# Substitutions in a nanobody designed against an archaeal winged helix-turn-helix regulator

The target was an archaeal winged helix-turn-helix transcriptional regulator.

Target sequence: MIIKKVKIFKALSDETRLKILSYLLEHDYCACDFASLTAKDQTTISKHLKVLVEAGLLKYEKHGRNIIYSISDSATTQLLQTFGIGDIKICHENAPSCCACKVDNGKINEKC

Starting nanobody, numbered sequentially: EVQLVESGGGLVQAGGSLRLSCVASGIIISRYSMAWYRQPPGNERDWVATIVRGHLYYADSVKGRFTVSRDNAKNTLYLQMNSLEPEDTATYYCWDHRNDIWGQGTLVTVSS

Here is the predicted structure of the unmutated complex.
């Protein structure tokens, strides 16, 4: 349906949302993780996650006060990988797997 | 093919302890949000505990008594249940959030 496809393209047209999707292709995350992973405040993160859920790209589950996010299904995973989103190297100072990113104690990862 | 197999259920007296295991195949559990749910006889499934990344979350009813953990080398999720009460009687299920896969369940009966 064309309306759903438009929502998907609009959801993908944002640098922060592409970063969020790249992280979620590798692991599931609590919403609390994304502020540090993207260097954005939690209010901004919540808005981005809502856009991704409304586009059908993410699903979530409430466990107590915490919201756990994952990619919606395997078809969505394949779609995102076909667009090369899984190949995006996300580097910022709070991402532990990135060569330019700080690790848990604030030190830059030397593998850069 | 993704498969989750629970074990370790049984009959235990109130105040006792029990350790449940969930062996996973076809997925790497360290990448996903894994959870324990329970279904008391004649009731709906209730959320018990979640492990996602390094975060541990618990339902209020089990906080301080139950501990969720995983052994990545064995691809196994655990639920350590201490200070068991008759109200903990249920079939316990492990759940893979990403793939929406449930185990077959293991019955825990707590006698007074």
């Amino acid at each position: 349906m064309i309306i759903k496809k438009v929502k998907i393209f609009k959801a993908l047209s944002d640098e922060t949302r592409l970063k969020i999707l790249s992280y979620l292709l590798e692991h599931d995350y609590c919403a609390c993780d994304f502020a540090s992973l993207t260097a954005k405040d939690q209010t901004t993160i919540s808005k981005h996650l809502k856009v991704l859920v409304e586009a059908g790209l993410l699903k979530y589950e409430k466990h107590g006060r915490n919201i756990i996010y994952s990619i919606s299904d395997s078809a969505t995973t394949q779609l995102l990988q076909t667009f090369g989103i899984g190949d995006i190297k996300i580097c910022h100072e709070n991402a532990p797997s990135c060569c330019a990113c700080k690790v848990d104690n604030g030190k830059i990862n030397e593998k850069c | 093919e993704v498969q989750l197999v629970e074990s370790g259920g049984g009959l235990v007296q109130a105040g006792g302890s029990l350790r449940l295991s969930c062996v996973a195949s076809g997925i790497i559990i360290s990448r996903y949000s894994m959870a324990w749910y329970r279904q008391p006889p004649g009731n709906e499934r209730d959320w018990v505990a979640t492990i996602v990344r390094g975060h541990l979350y618990y339902a209020d009813s089990v906080k301080g008594r139950f501990t969720v953990s995983r052994d990545n080398a064995k691809n196994t999720l655990y639920l350590q249940m201490n200070s068991l009460e008759p109200e903990d009687t249920a079939t316990y299920y492990c759940w893979d959030h990403r793939n929406d896969i449930w185990g077959q369940g293991t019955l825990v009966t707590v006698s007074s």

All structures and binding effects here are model predictions, and experiments might show otherwise.

## R to N at position 31, R to Y at position 98

This mutant, altered in CDR1 and CDR3, was inferior by the score to the starting design, which remained the reference. Binder N31 preserved the arginine's contacts with target H27 and D28. Binder Y98 gained a hydrogen bond to target T77 but gave up a salt bridge with D28 and hydrogen bonds to L24 and S70. Neither substitution was tested alone.

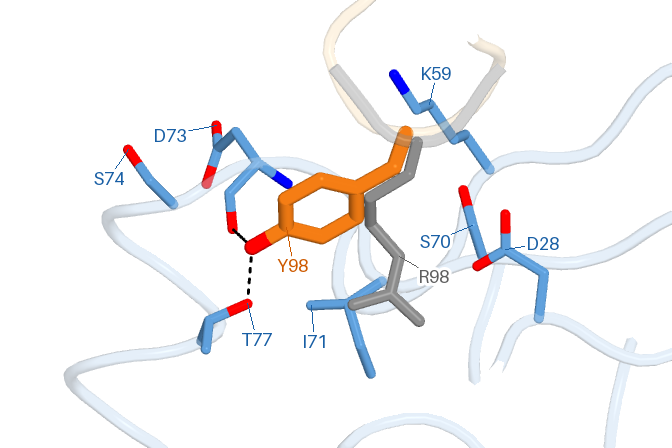
R to Y at position 98, near target D28, S70 and T77, with the old side chain gray, the new one orange and target residues blue. Only one of the repeated predictions is pictured each time, with dashes for its possible hydrogen bonds; the text counts only contacts that most of the models share.

## Y to I at position 32

The score did not separate this CDR1 mutant from the reference, and it was set aside. The tyrosine had rested against target D28, which isoleucine only grazed, suggesting that the ring's contact contributed little.

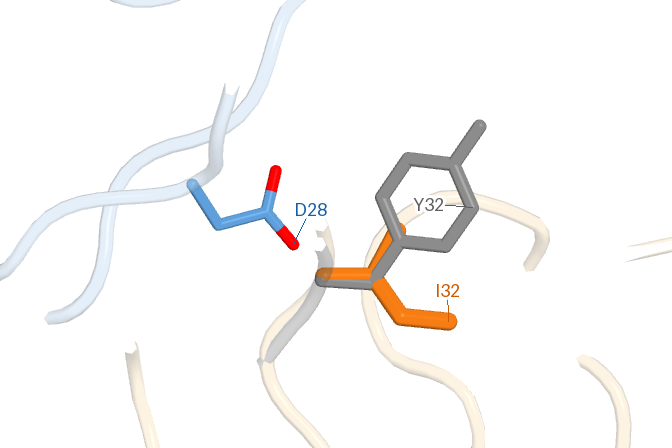
Y to I at position 32, beside target D28.

## Y to F at position 57

This CDR2 mutant was superior by the score and became the reference. Both rings lay against target C30, N66 and I68, so the contacts did not explain the gain. The tyrosine hydroxyl had formed no hydrogen bond to the target, and removing it may have suited this partly nonpolar patch.

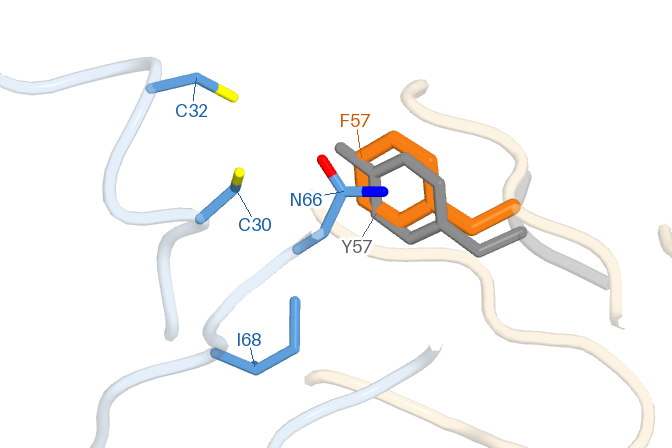
Y to F at position 57, with target C30, N66 and I68.

## Y to W at position 32, S to N at position 33, D to P at position 100

By the score, this combination was far inferior and was discarded. In CDR1, W32 extended its reach from target D28 to E26 and H27, and N33 added target I68. In CDR3, P100 lost a marginal contact with target K59, while binder W95 separated from target E61 and H63. Larger CDR1 side chains or the rigid proline may have displaced CDR3.

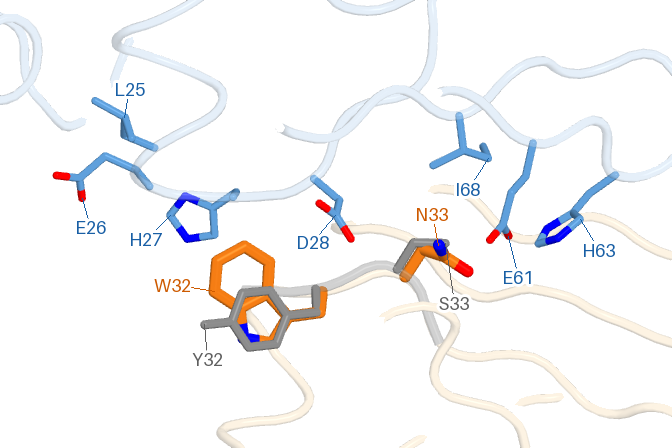
S to N at position 33 and Y to W at position 32, near target H27, D28 and I68.

## S to A at position 33, G to Q at position 54, H to L at position 97

With one substitution in each CDR, the mutant proved superior by the score, and all three were carried forward. Binder A33 kept the backbone hydrogen bond to target D28, and Q54 brushed target D33. Binder L97 retained the backbone hydrogen bond to target K59 and the contact with I68, exchanging Y60, E61 and Y69 for S70. Leucine plausibly suited the nonpolar I68, although its own contribution was not isolated.

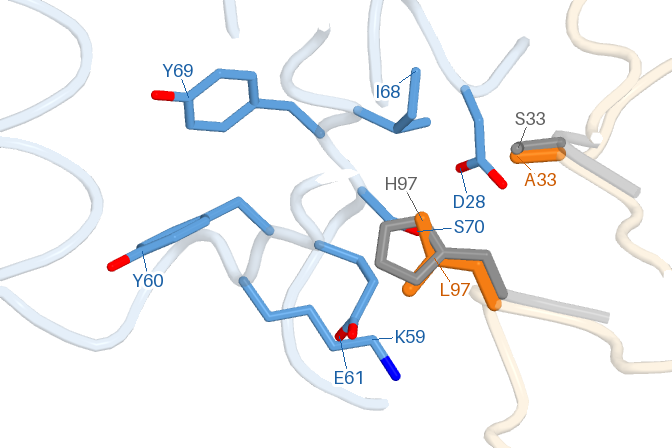
H to L at position 97 and S to A at position 33, with target D28, K59, I68 and S70.

## L to F at position 97

This CDR3 substitution left the score essentially level and was not kept. Phenylalanine preserved leucine's interactions and spread further across target K59, Y60, E61 and Y69. The site evidently had room for a ring, but broader contact brought no predicted advantage.

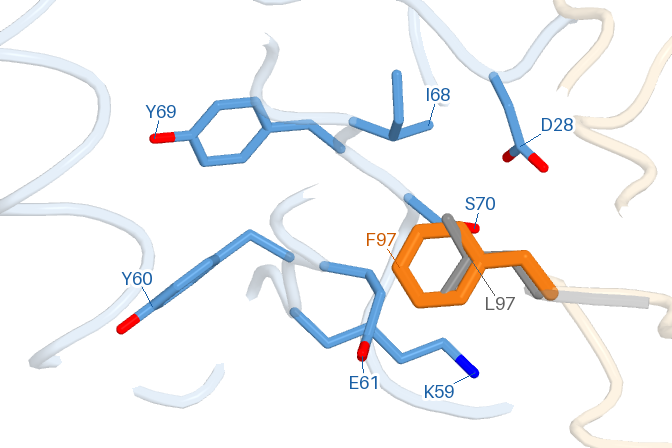
L to F at position 97, with target K59 to E61 and I68 to S70.

## R to A at position 31, L to I at position 97

The pair was far inferior by the score and was rejected. Binder A31 kept its backbone bond to target D28 but lost H27. Binder I97 left target I68 and S70 for H63 and lost its backbone hydrogen bond to K59. Branching close to the backbone may have disturbed how CDR3 sat on the target strands, though the alanine could also have contributed.

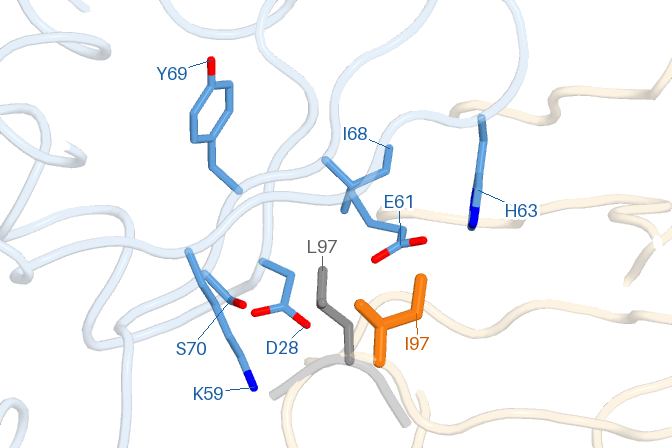
L to I at position 97, near target K59, H63, I68 and S70.

## A to I at position 35

The mutant scored on a par with the reference and was not adopted. In CDR1, isoleucine pressed against target H63, which alanine had hardly reached. However, binder Y37 switched its hydrogen bond from H63 to target E61, and binder W95 lost H63, so gains and losses may have cancelled.

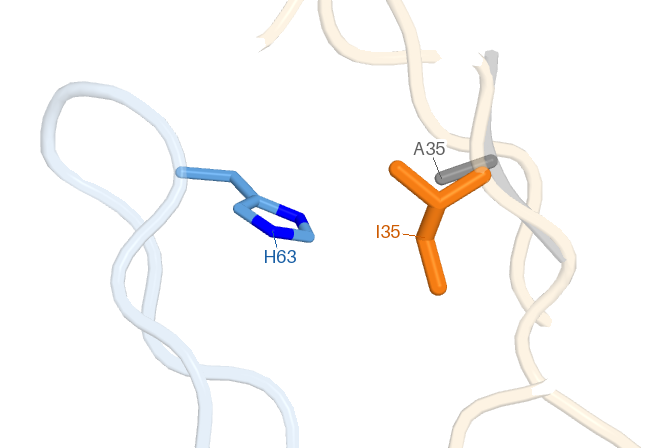
A to I at position 35, beside target H63.

## R to F at position 98

No clear difference in score followed, and arginine was retained. The phenylalanine in CDR3 lost the salt bridge with target D28 and the bonds to L24 and S70. It kept the backbone bond to target K59 and the contact with I71, and added D73. The arginine's polar network therefore appeared replaceable.

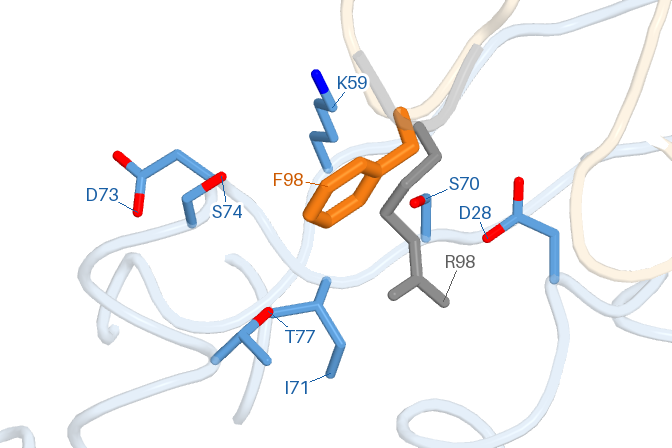
R to F at position 98, with target D28, K59, I71 and D73.

## T to E at position 50, F to L at position 57, L to N at position 97

This mutant was far inferior by the score and was dropped. In CDR2, E50 forfeited threonine's hydrogen bond to target H63 and placed a negative charge near target E61, while L57 lost target C30. Binder N97 hydrogen-bonded to target S70 but left I68. Charge repulsion and reduced nonpolar contact were both plausible causes.

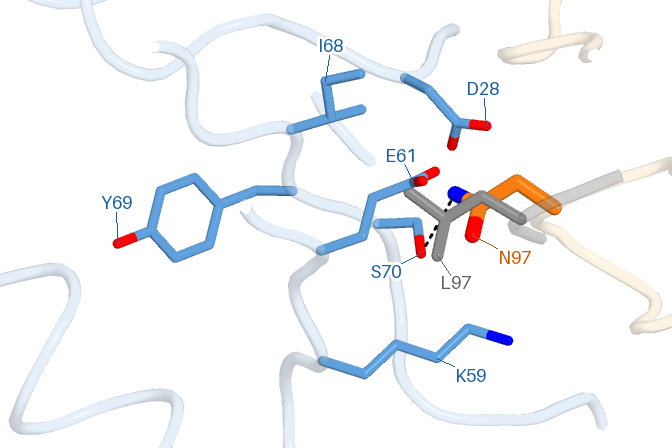
L to N at position 97, near target K59, I68 and S70.

## A to K at position 33, H to Q at position 55

The score placed this pair far below the reference, which was kept. No reliable binding arrangement was predicted, so new contacts could not be assessed. Binder A33 had sat against target D28, possibly leaving no room for lysine despite its complementary charge. Binder H55, in CDR2, had touched target C32 and hydrogen-bonded to D33.

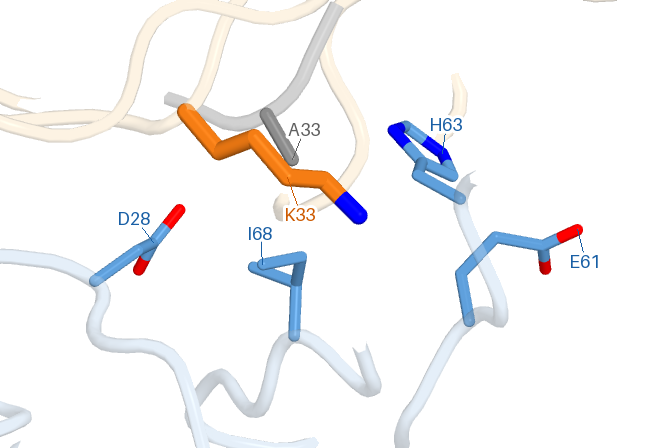
A to K at position 33, with target D28, E61, H63 and I68.

## R to F at position 53, N to R at position 99

These substitutions were neutral by the score and were not retained. In CDR2, F53 lay against target Y29, as arginine had, and also reached target D33. In CDR3, R99 only skimmed target K59, like the asparagine before it. Both positions seemed tolerant.

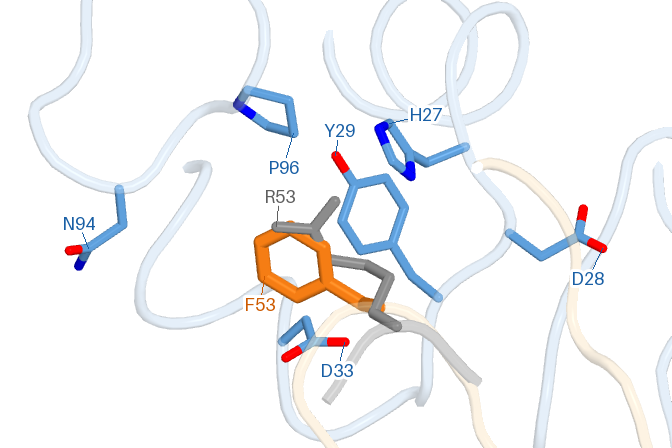
R to F at position 53, near target Y29 and D33.

## Y to A at position 32, R to K at position 98

The mutant roughly matched the reference by the score and did not replace it. Binder A32 scarcely reached target D28. Binder K98 lost the arginine's salt bridge and other contacts, keeping only the backbone hydrogen bond to target K59. This again suggested that neither original side chain was essential.

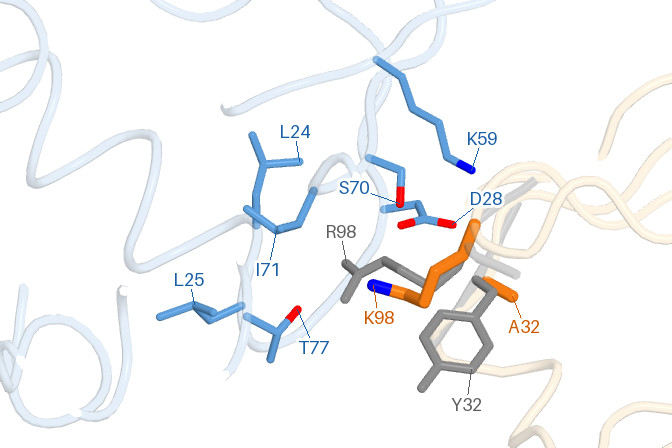
R to K at position 98 and Y to A at position 32, with target D28, K59 and S70.

## Y to H at position 32, M to L at position 34

This CDR1 pair was superior by the score and became the reference. Binder H32 touched target D28 less than tyrosine had, and position 34 had no stable target contact before or after. Binder R98 lost target I71 and settled against D28, which the similarly charged binder D96 also approached. These contacts offered no clear explanation, and an effect on loop shape was possible.

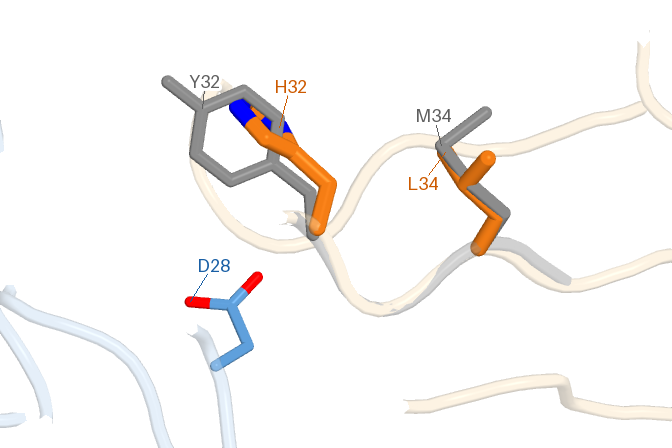
Y to H at position 32 and M to L at position 34, with target D28.

## H to Y at position 32, F to S at position 57, L to F at position 97

By the score the mutant was inferior, and the reference stood. Binder Y32 regained contact with target D28, and F97 again spread across the strands. Binder S57 traded the ring's contacts with target C30, N66 and I68 for a hydrogen bond to the H63 backbone. Since F97 had been neutral earlier, the lost ring or the reversal at position 32 was the likelier cause.

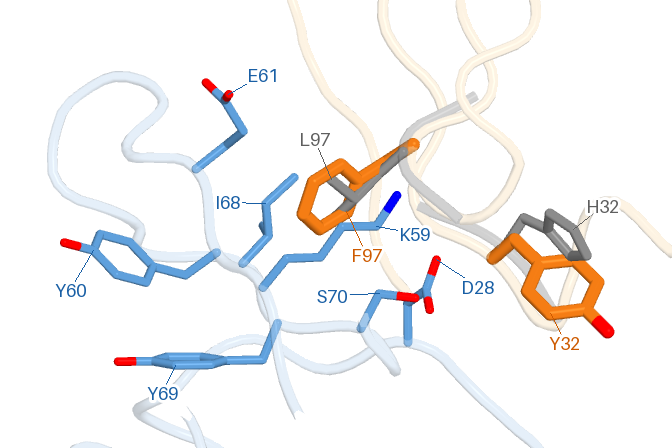
L to F at position 97 and H to Y at position 32, near target D28, K59 and I68.

## A to F at position 33, L to D at position 97, D to E at position 100

Far inferior by the score, this mutant was discarded. The model could not place it on the target with confidence. Binder F33 may have been too bulky beside target D28, and D97 introduced a charge where leucine had met target I68. Binder D100 had been peripheral, making its conservative replacement a less likely cause.

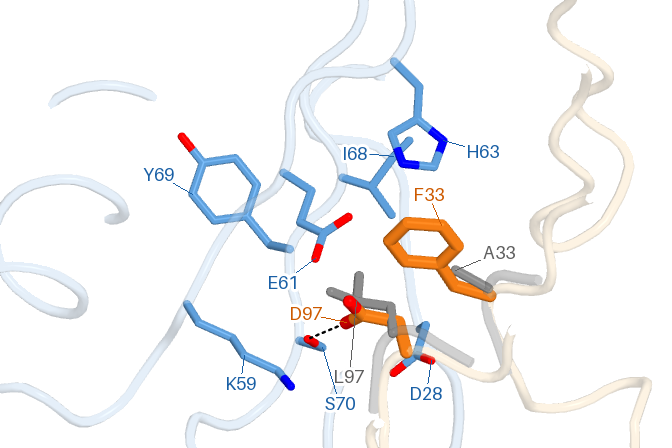
L to D at position 97 and A to F at position 33, with target D28, E61 and I68.

## F to Q at position 57, W to Y at position 95

The pair was inferior by the score and was not carried forward. Binder Q57 kept target N66 and bonded to the R65 backbone but lost C30 and I68. In CDR3, Y95 replaced tryptophan's contact with target E61 and H63 by a hydrogen bond to E61. The new polar bonds apparently did not compensate for the lost aromatic contact.

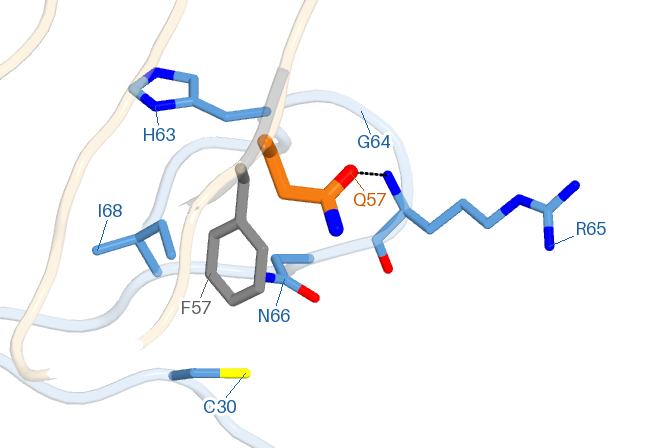
F to Q at position 57, near target C30, R65, N66 and I68.

## R to T at position 31

The score was about the same, and the reference was unchanged. Threonine preserved the contact with target H27 and the backbone-to-backbone hydrogen bond with D28, suggesting that a long, charged side chain was unnecessary. A new salt bridge between binder R53 and target E93 brought no evident benefit.

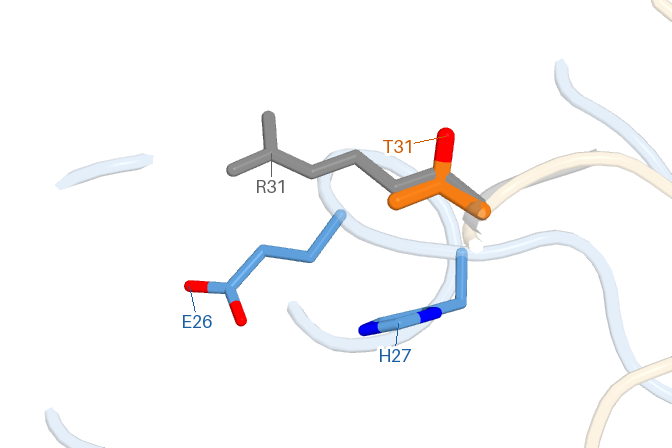
R to T at position 31, beside target E26 and H27.

## Final design and the target's preferences

The best design combined H32, A33, L34, Q54, F57 and L97. It was far superior to the starting design by the score, and its interface was predicted with confidence.

Final sequence: EVQLVESGGGLVQAGGSLRLSCVASGIIISRHALAWYRQPPGNERDWVATIVRQHLFYADSVKGRFTVSRDNAKNTLYLQMNSLEPEDTATYYCWDLRNDIWGQGTLVTVSS

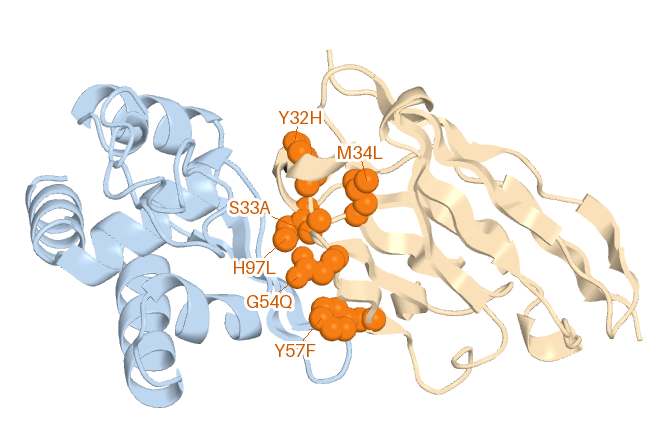
The final complex, with the target pale blue, the binder pale orange and side chains differing from the start as orange spheres.

The predictions favored backbone hydrogen bonds from binder positions 31 and 33 to target D28, and from 97 and 98 to target K59. They favored a small residue at 33, phenylalanine at 57 against target C30, N66 and I68, and leucine or phenylalanine at 97 over I68 and S70. Binder Y37, W47, T50 and W95 surrounded target H63, V52 met Y29 and I68, and H55 bonded to D33, although none was varied alone. Positions 31, 32, 53, 98 and 99 tolerated some variety.

The predictions argued against larger residues at 33, an acid at 50 near target E61, serine or glutamine at 57, and isoleucine, asparagine or aspartate at 97. Each of these cautions came from mutants with several substitutions and so remains an inference.